# Substitutions in a minibinder for the transcriptional regulator Xre

Target, the HTH-type transcriptional regulator Xre from Bacillaceae: MSILAKRMRHIREIKGHSQTKVAHALGISNVQLSRYESSERKPDPDFIKNIADFYEVSTDYLLGIIDTYTHQHSDEIDKVLNDPELGLWFKDIKDSAPERQEELRQFWEFIKMKEKNRKPEDKQK

Starting binder, 63 residues: SNPDDEEEERLMRELIRLMKKLIRLIKEKRRTGDDEESERLVREIWETWDEMIRVIRRLMRRQ

Predicted complex (target, then binder):
Amino acid sequence: MSILAKRMRHIREIKGHSQTKVAHALGISNVQLSRYESSERKPDPDFIKNIADFYEVSTDYLLGIIDTYTHQHSDEIDKVLNDPELGLWFKDIKDSAPERQEELRQFWEFIKMKEKNRKPEDKQK
Amino acid sequence: SNPDDEEEERLMRELIRLMKKLIRLIKEKRRTGDDEESERLVREIWETWDEMIRVIRRLMRRQ
Repeated sequence: MSILAKRMRHIREIKGHSQTKVAHALGISNVQLSRYESSERKPDPDFIKNIADFYEVSTDYLLGIIDTYTHQHSDEIDKVLNDPELGLWFKDIKDSAPERQEELRQFWEFIKMKEKNRKPEDKQK
Repeated sequence: SNPDDEEEERLMRELIRLMKKLIRLIKEKRRTGDDEESERLVREIWETWDEMIRVIRRLMRRQ
């Protein structure tokens, strides 16, 4: 059984979904989903992305490149960090609240640490 | 489940909540034309920032 099939079944069971519910949400038949979860059929790469999006996990998790499915916090942090209001706030701190610059440095050090942990490459373990 | 992982998860959720709150307060401050409301929002913004930094320090300590 492929790692993809095993992880699809695992995450569905953790989230408490039936095959019927997931198949309907993904726009496929129950038989097709059952075959994916048993390794009788492999989904196309584009459909693997749809599966990952539905379960809110990474394709790297589904494909066995990383061991955890809880990367959602990194994606959610990225969305917040990309809000332009937050960028303007950081600029305001930098320009007008110099006594807060240690706190700003601690914030960015934390973000940098999380970005390294979010993108594990097979080159480092 | 591991209690240390659960505590880190709780702290991460709290951090994300505080960051979203900070953004909401900043947007509200930009929209207000009232000086008294603006001063209240500035205080709340800095209180929210202080909470974020406390959570970050706890998260960095637990790594």

The binder's two helices lie across a mostly helical site that includes the target's H73, I77, V80, W89, F107 and F110, along with its charged E76, D83, E85, R100 and E103. All structures and binding effects here are a model's predictions, not measurements.

Each design adds substitutions to the reference, the best binder so far, and is compared with it. Substitutions always refer to the binder.

## Design 1

Problem: What is the predicted effect of E9D + I56L on binding?

Solution: Positive. The shorter D9 keeps the hydrogen bond to target H73 but no longer packs against it. L56 keeps target F107 and F110 and adds Q106. Neither substitution can be credited alone, and both enter the reference.

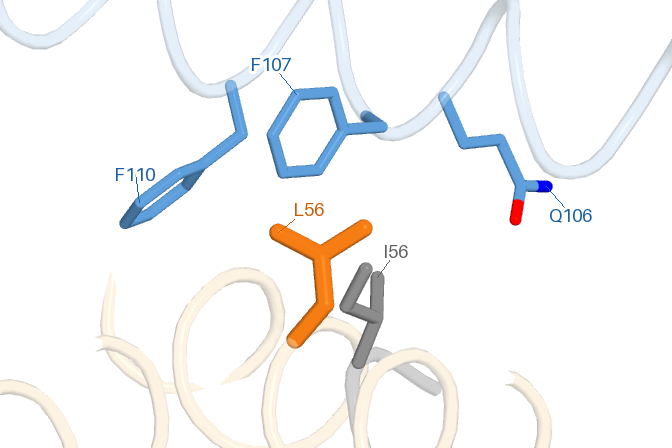
I56L beside target Q106, F107 and F110, with the old side chain gray, the new one orange and target residues blue. Throughout, dashed lines are the polar contacts of just the one model drawn; only those that persist from model to model count as bonds in the text.

## Design 2

Problem: What happens to binding with E6I + L56V?

Solution: It probably improves. E6 has no stable partner, whereas I6 meets target I11 and Y69, plausibly adding a hydrophobic patch. V56 gives up target Q106 but retains both phenylalanines. The pair is carried forward.

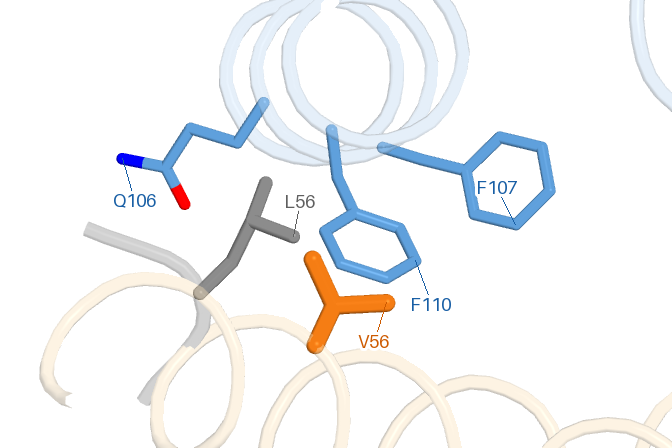
L56V beside target Q106, F107 and F110.

## Design 3

Problem: Is E7K + D9N expected to keep, gain or lose binding?

Solution: It is likely to lose a great deal. N9 still touches target Y69 but lacks D9's hydrogen bond to H73. Position 7 has no stable contact either way. The lost bond may matter, as may the removal of two negative charges.

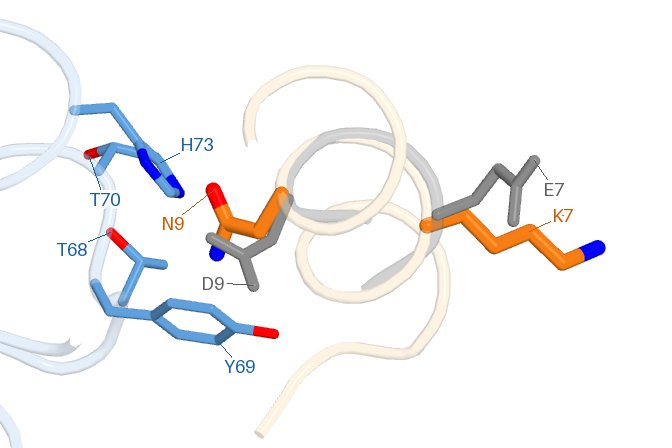
D9N and E7K near target Y69 and H73, with the old binder laid onto the new pose.

## Design 4

Problem: Is N2I + I16N an upgrade?

Solution: No, a large predicted downgrade. I16 rests against target H73, E76 and I77, while polar N16 only grazes E76, I77 and V80. Position 2, in the opening loop, makes marginal contact before and after. Lost hydrophobic packing at 16 seems the likelier cause.

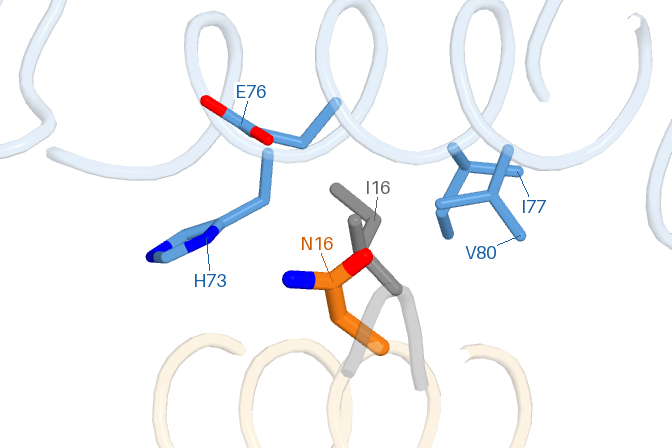
I16N beside target H73, E76, I77 and V80.

## Design 5

Problem: True or false: L22W + R30I would cost the binder some binding.

Solution: True, binding is predicted to fall. L22 lies against target W89, but the bulkier W22 meets L86 instead. I30 touches target E85 and L88 but cannot form R30's salt bridge to E85. Binder R31 picks up that bridge, apparently without making up the loss.

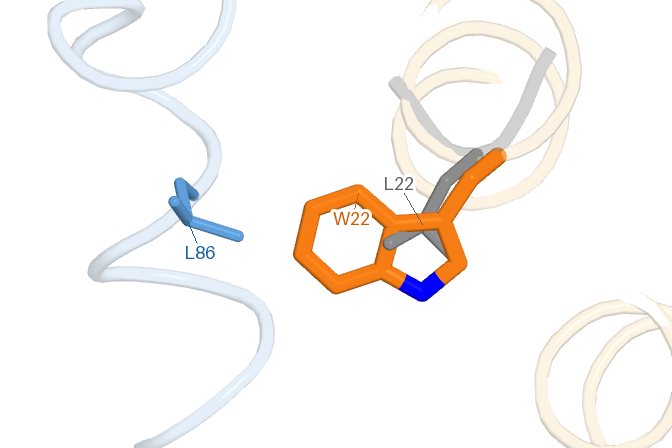
L22W beside target L86, with the old binder laid onto the new pose.

## Design 6

Problem: Would N2L + I26L + V56Y strengthen the grip?

Solution: No, the modelled grip is far weaker. L2 reaches target H10, Y61 and Y69, and L26 adds E85 to its W89 contact. Y56 keeps the phenylalanines and hydrogen-bonds to target Q106, while binder R57 loses its bond to Q106 and M60 loses target E109. The tyrosine may crowd its neighbors.

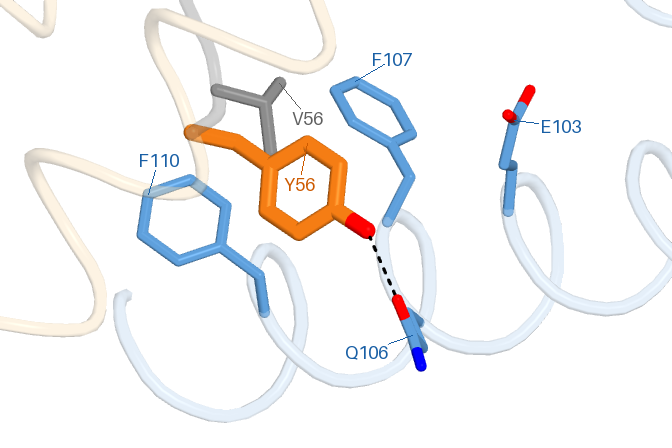
V56Y among target E103, Q106, F107 and F110.

## Design 7

Problem: How is N2I + I26L + W46F predicted to affect binding?

Solution: The effect is about neutral, so the reference stays. I2 settles against target H10, L26 again adds E85, and F46 keeps the tryptophan's partners, W89 and R100. A smaller aromatic ring seems adequate at 46, and I26L looks an unlikely culprit in design 6.

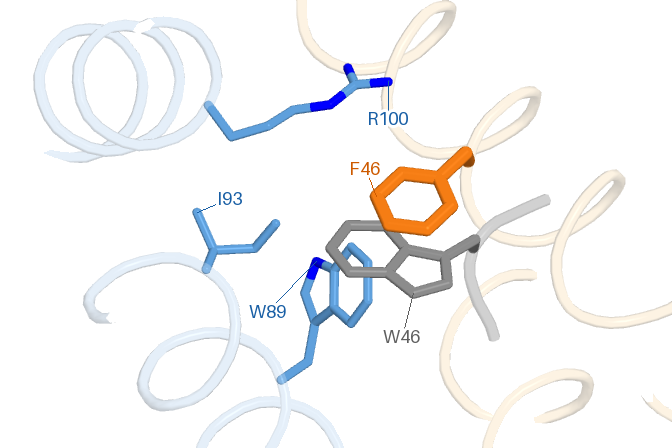
W46F beside target W89, I93 and R100.

## Design 8

Problem: What happens to binding when the binder carries S1Y + V56A?

Solution: It probably deteriorates sharply. Y1 gains target H10, where serine has no stable contact, but A56 loses F107 and keeps only F110. Alanine may be too small to span both rings, although the tyrosine could share the blame.

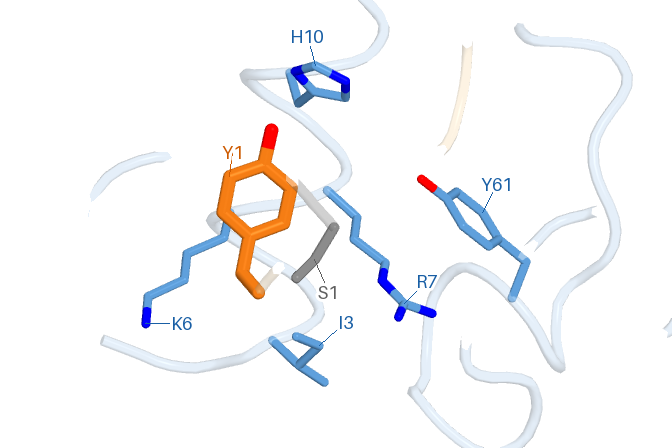
S1Y near target K6, R7, H10 and Y61.

## Design 9

Problem: Should N2I + D5E keep, gain or lose binding?

Solution: It is likely to keep it. I2 meets target H10, and E5 lies against Y69 as D5 does, with the same charge. N2I again appears harmless, which points to I16N in design 4. Neither substitution is kept.

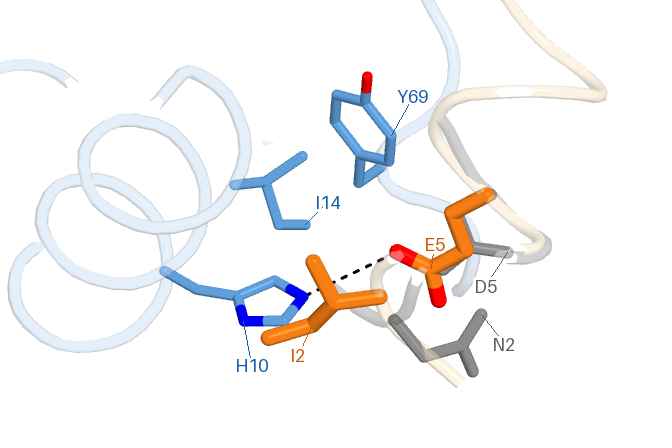
D5E and N2I near target H10, I14 and Y69, with the old binder laid onto the new pose.

## Design 10

Problem: Does W49N + Q63S count as an upgrade?

Solution: No, a severe predicted downgrade, with no reliable placement of the binder. In the reference, W49 nestles among target W89, F90, I93 and L104 and hydrogen-bonds to E103, while terminal Q63 touches only M113. A small polar asparagine presumably cannot fill the tryptophan's pocket.

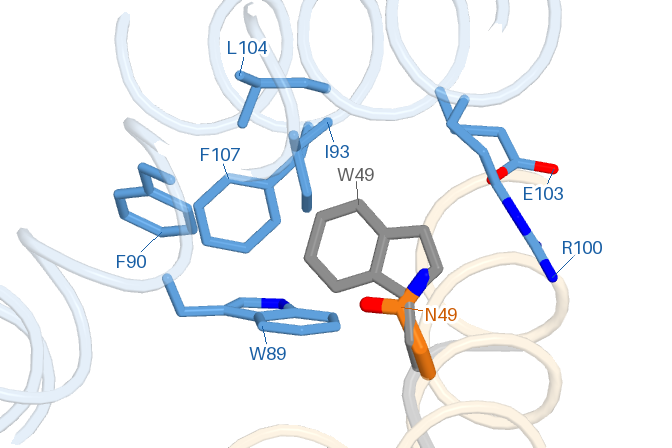
W49N among target W89, F90, I93, E103 and L104, with the variant laid onto the earlier design's pose.

## Design 11

Problem: True or false: I23V + E44M would cost some binding.

Solution: False; predicted binding is retained. V23 keeps the isoleucine's contacts with target D83 and L86, so one carbon fewer seems tolerable. Position 44 has no lasting contact in either form. The reference is unchanged.

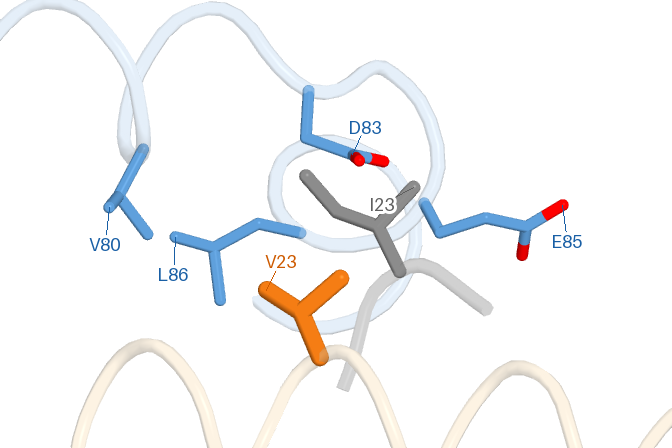
I23V beside target V80, D83, E85 and L86.

## Design 12

Problem: Would I6V + I23V tighten the binder's hold?

Solution: No, predicted binding stays roughly where it is. V6 exchanges target I11 and Y69 for I14, another hydrophobic partner, and V23 again keeps D83 and L86. Both positions appear to accept valine, but neither substitution is adopted.

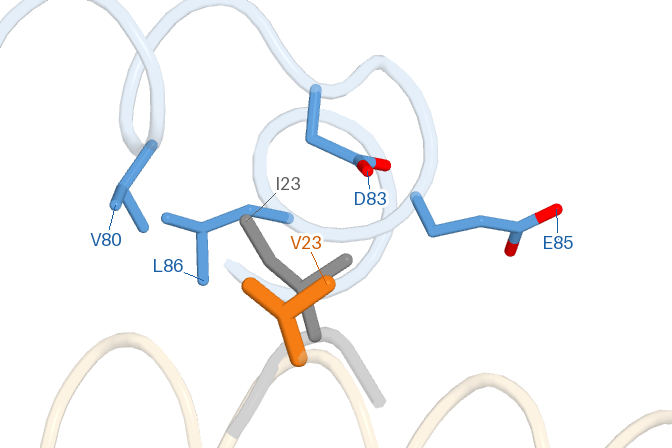
I23V near target V80, D83, E85 and L86.

## Design 13

Problem: What effect is I6V + V56R expected to have?

Solution: A strongly negative one. V6 again moves to target I14. R56 touches target Q106, F107 and F110, but binder I53 loses E103 and R57 loses its hydrogen bond to Q106. Since design 12 tolerates I6V, the long, charged arginine is the probable cause.

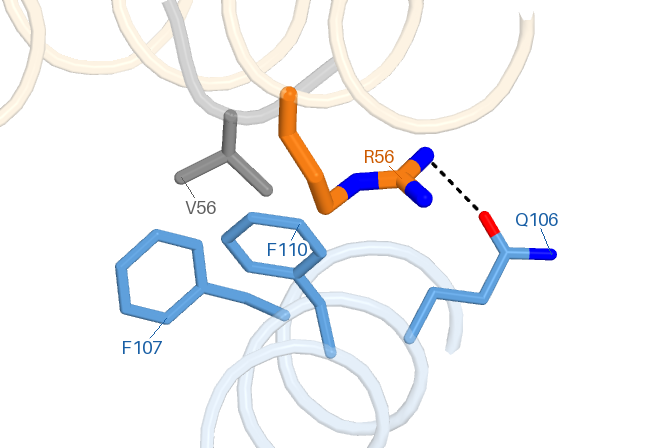
V56R beside target Q106, F107 and F110.

## Design 14

Problem: How does binding respond to I23Y + W46E + Q63V?

Solution: It probably deteriorates greatly, and the modelled pose is too uncertain to give contacts. Tyrosine adds bulk where I23 meets target D83 and L86. Glutamate removes the ring lying against target W89 and R100, and valine replaces the glutamine at target M113. Their effects cannot be separated.

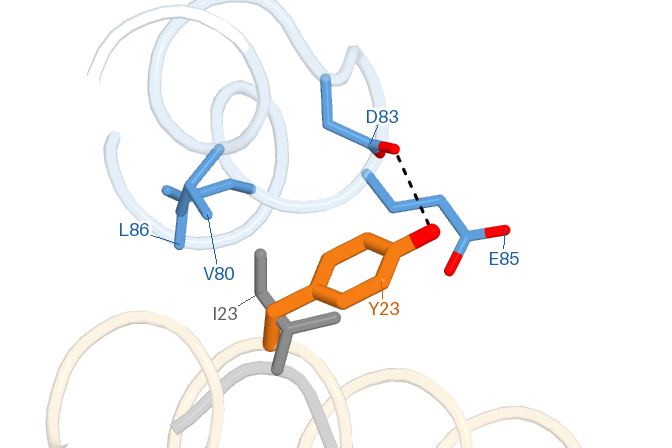
I23Y beside target V80, D83, E85 and L86.

## Design 15

Problem: Is I26L + W46F + M60R likely to keep, gain or lose binding?

Solution: It is expected to keep it. L26 and F46 behave as in design 7. R60 retains target F110, adds Q106 and turns the E109 contact into a salt bridge. That bridge brings no evident gain, perhaps because exposed charges are already well hydrated, and the reference stands.

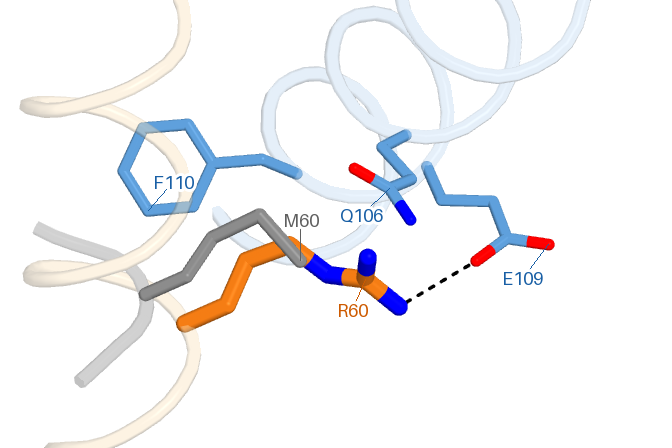
M60R beside target Q106, E109 and F110.

## Design 16

Problem: Is I26L + I45A + M52I an upgrade?

Solution: Yes, a predicted upgrade, and all three enter the reference. L26 adds target E85, the smaller A45 still touches W89, and I52 sits against F107, which M52 only brushes. Binder W46 also gains target I93, and W49 gains F107. I26L brings no gain in earlier combinations, so repacking at 45 or 52 may be responsible.

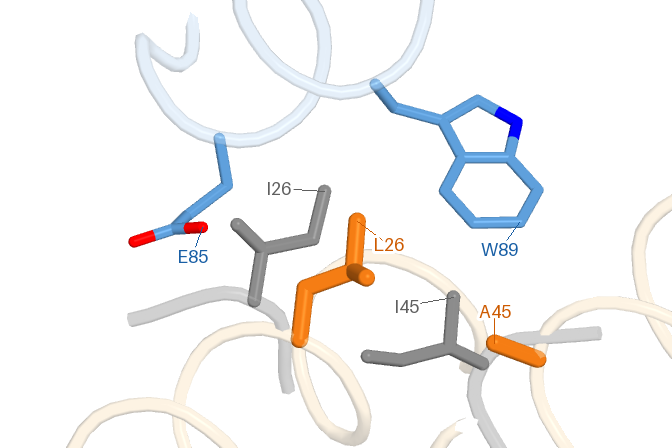
I26L and I45A beside target E85 and W89.

## Design 17

Problem: True or false: I6V + W49K would cost binding.

Solution: True, the predicted loss is large, and no dependable pose emerges. Shortening I6, now against target I14, is tolerated in design 12. Lysine is the likelier cause, since it replaces the broad ring of W49 with a flexible, charged chain in a mostly hydrophobic pocket.

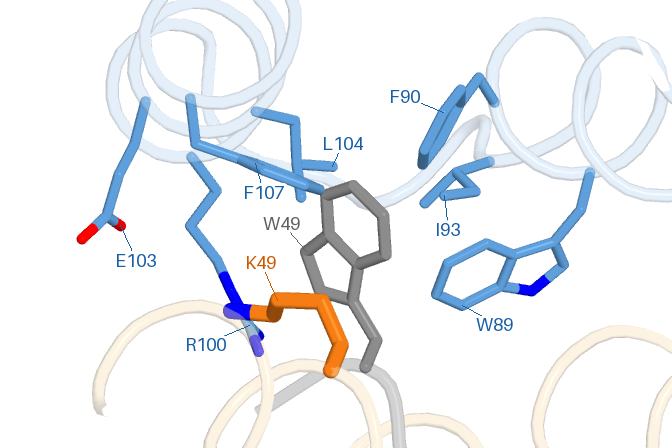
W49K among target W89, F90, I93, E103, L104 and F107.

## Design 18

Problem: Would M19F + I53Y strengthen the grip?

Solution: No, it is predicted to weaken greatly. F19 adds target L86 to V80, L81 and F107, and Y53 keeps E103 while hydrogen-bonding to Q106. Meanwhile binder M12 loses target F110, I52 loses F107 and R57 loses its bond to Q106. The larger rings may displace well-fitted neighbors.

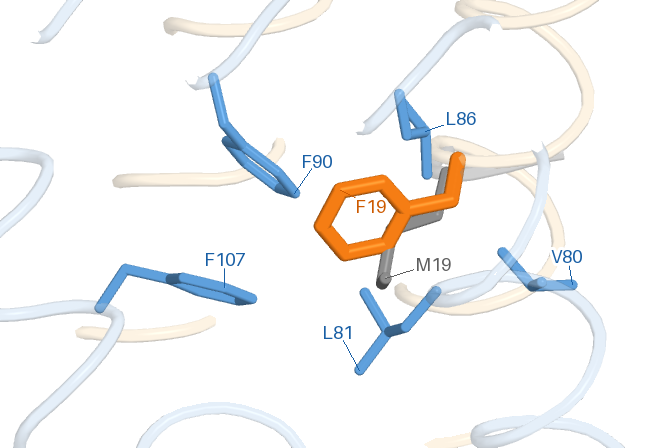
M19F among target V80, L81, L86, F90 and F107.

## Design 19

Problem: What is the predicted effect of S1N + E8N?

Solution: Roughly neutral, so the reference stays. N1 loses the serine's contact with target H10, and N8 loses both T70 and the salt bridge to K114. The contacts do not explain the unchanged outcome, though these peripheral interactions may simply contribute little.

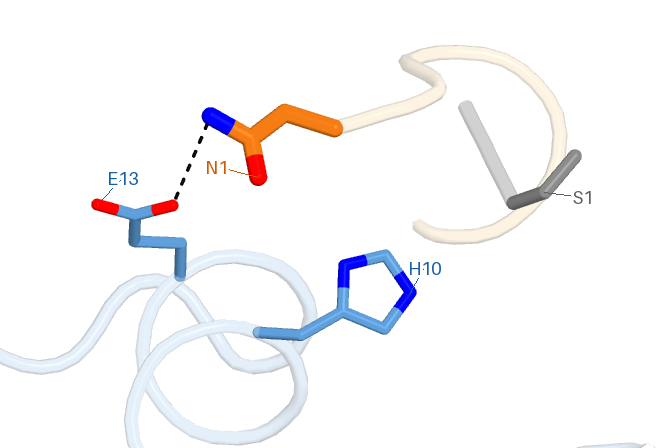
S1N near target H10 and E13, with the old binder laid onto the new pose.

## The final binder

Design 16 is the best overall, with a confidently modelled interface and predicted binding far better than at the start. It carries E6I + E9D + I26L + I45A + M52I + I56V.

Final sequence: SNPDDIEEDRLMRELIRLMKKLIRLLKEKRRTGDDEESERLVREAWETWDEIIRVVRRLMRRQ

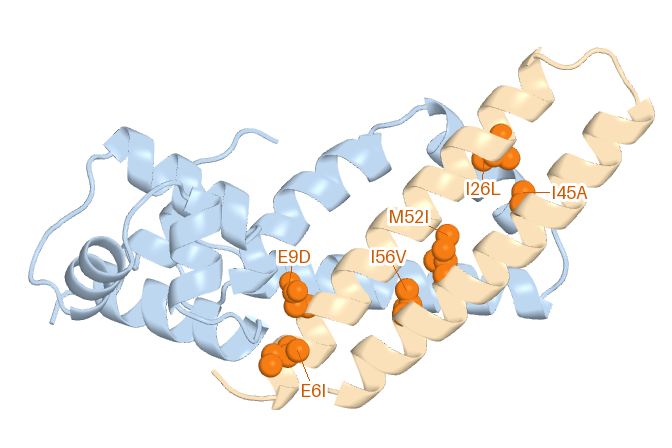
The final complex, with the target pale blue, the binder pale orange and side chains that differ from the start as orange spheres.

## What this target wants

The predictions favor a closely fitted hydrophobic core, though each lesson is inferred from substitutions made in combination. On the binder's second helix, they favor W49 in the pocket around target F90, I93 and L104, an aromatic residue at 46 against target W89, and a medium, branched side chain at 56 against target F107 and F110. A45 and I52, together with L26, suit the same core.

On the first helix, they favor isoleucine or valine at 6 and 23, and hydrophobic I16, M19 and L22 along the target surface from I77 to W89. Among polar contacts, the better designs keep D9 bonded to target H73, R57 bonded to target Q106 and R30 paired with target E85.

The predictions disfavor asparagine or lysine at 49, asparagine at 16, and alanine, tyrosine or arginine at 56. Designs with added aromatic bulk at 19, 22, 23 or 53 also fare worse. Extra contacts at the edges bring little predicted benefit unless the core still fits.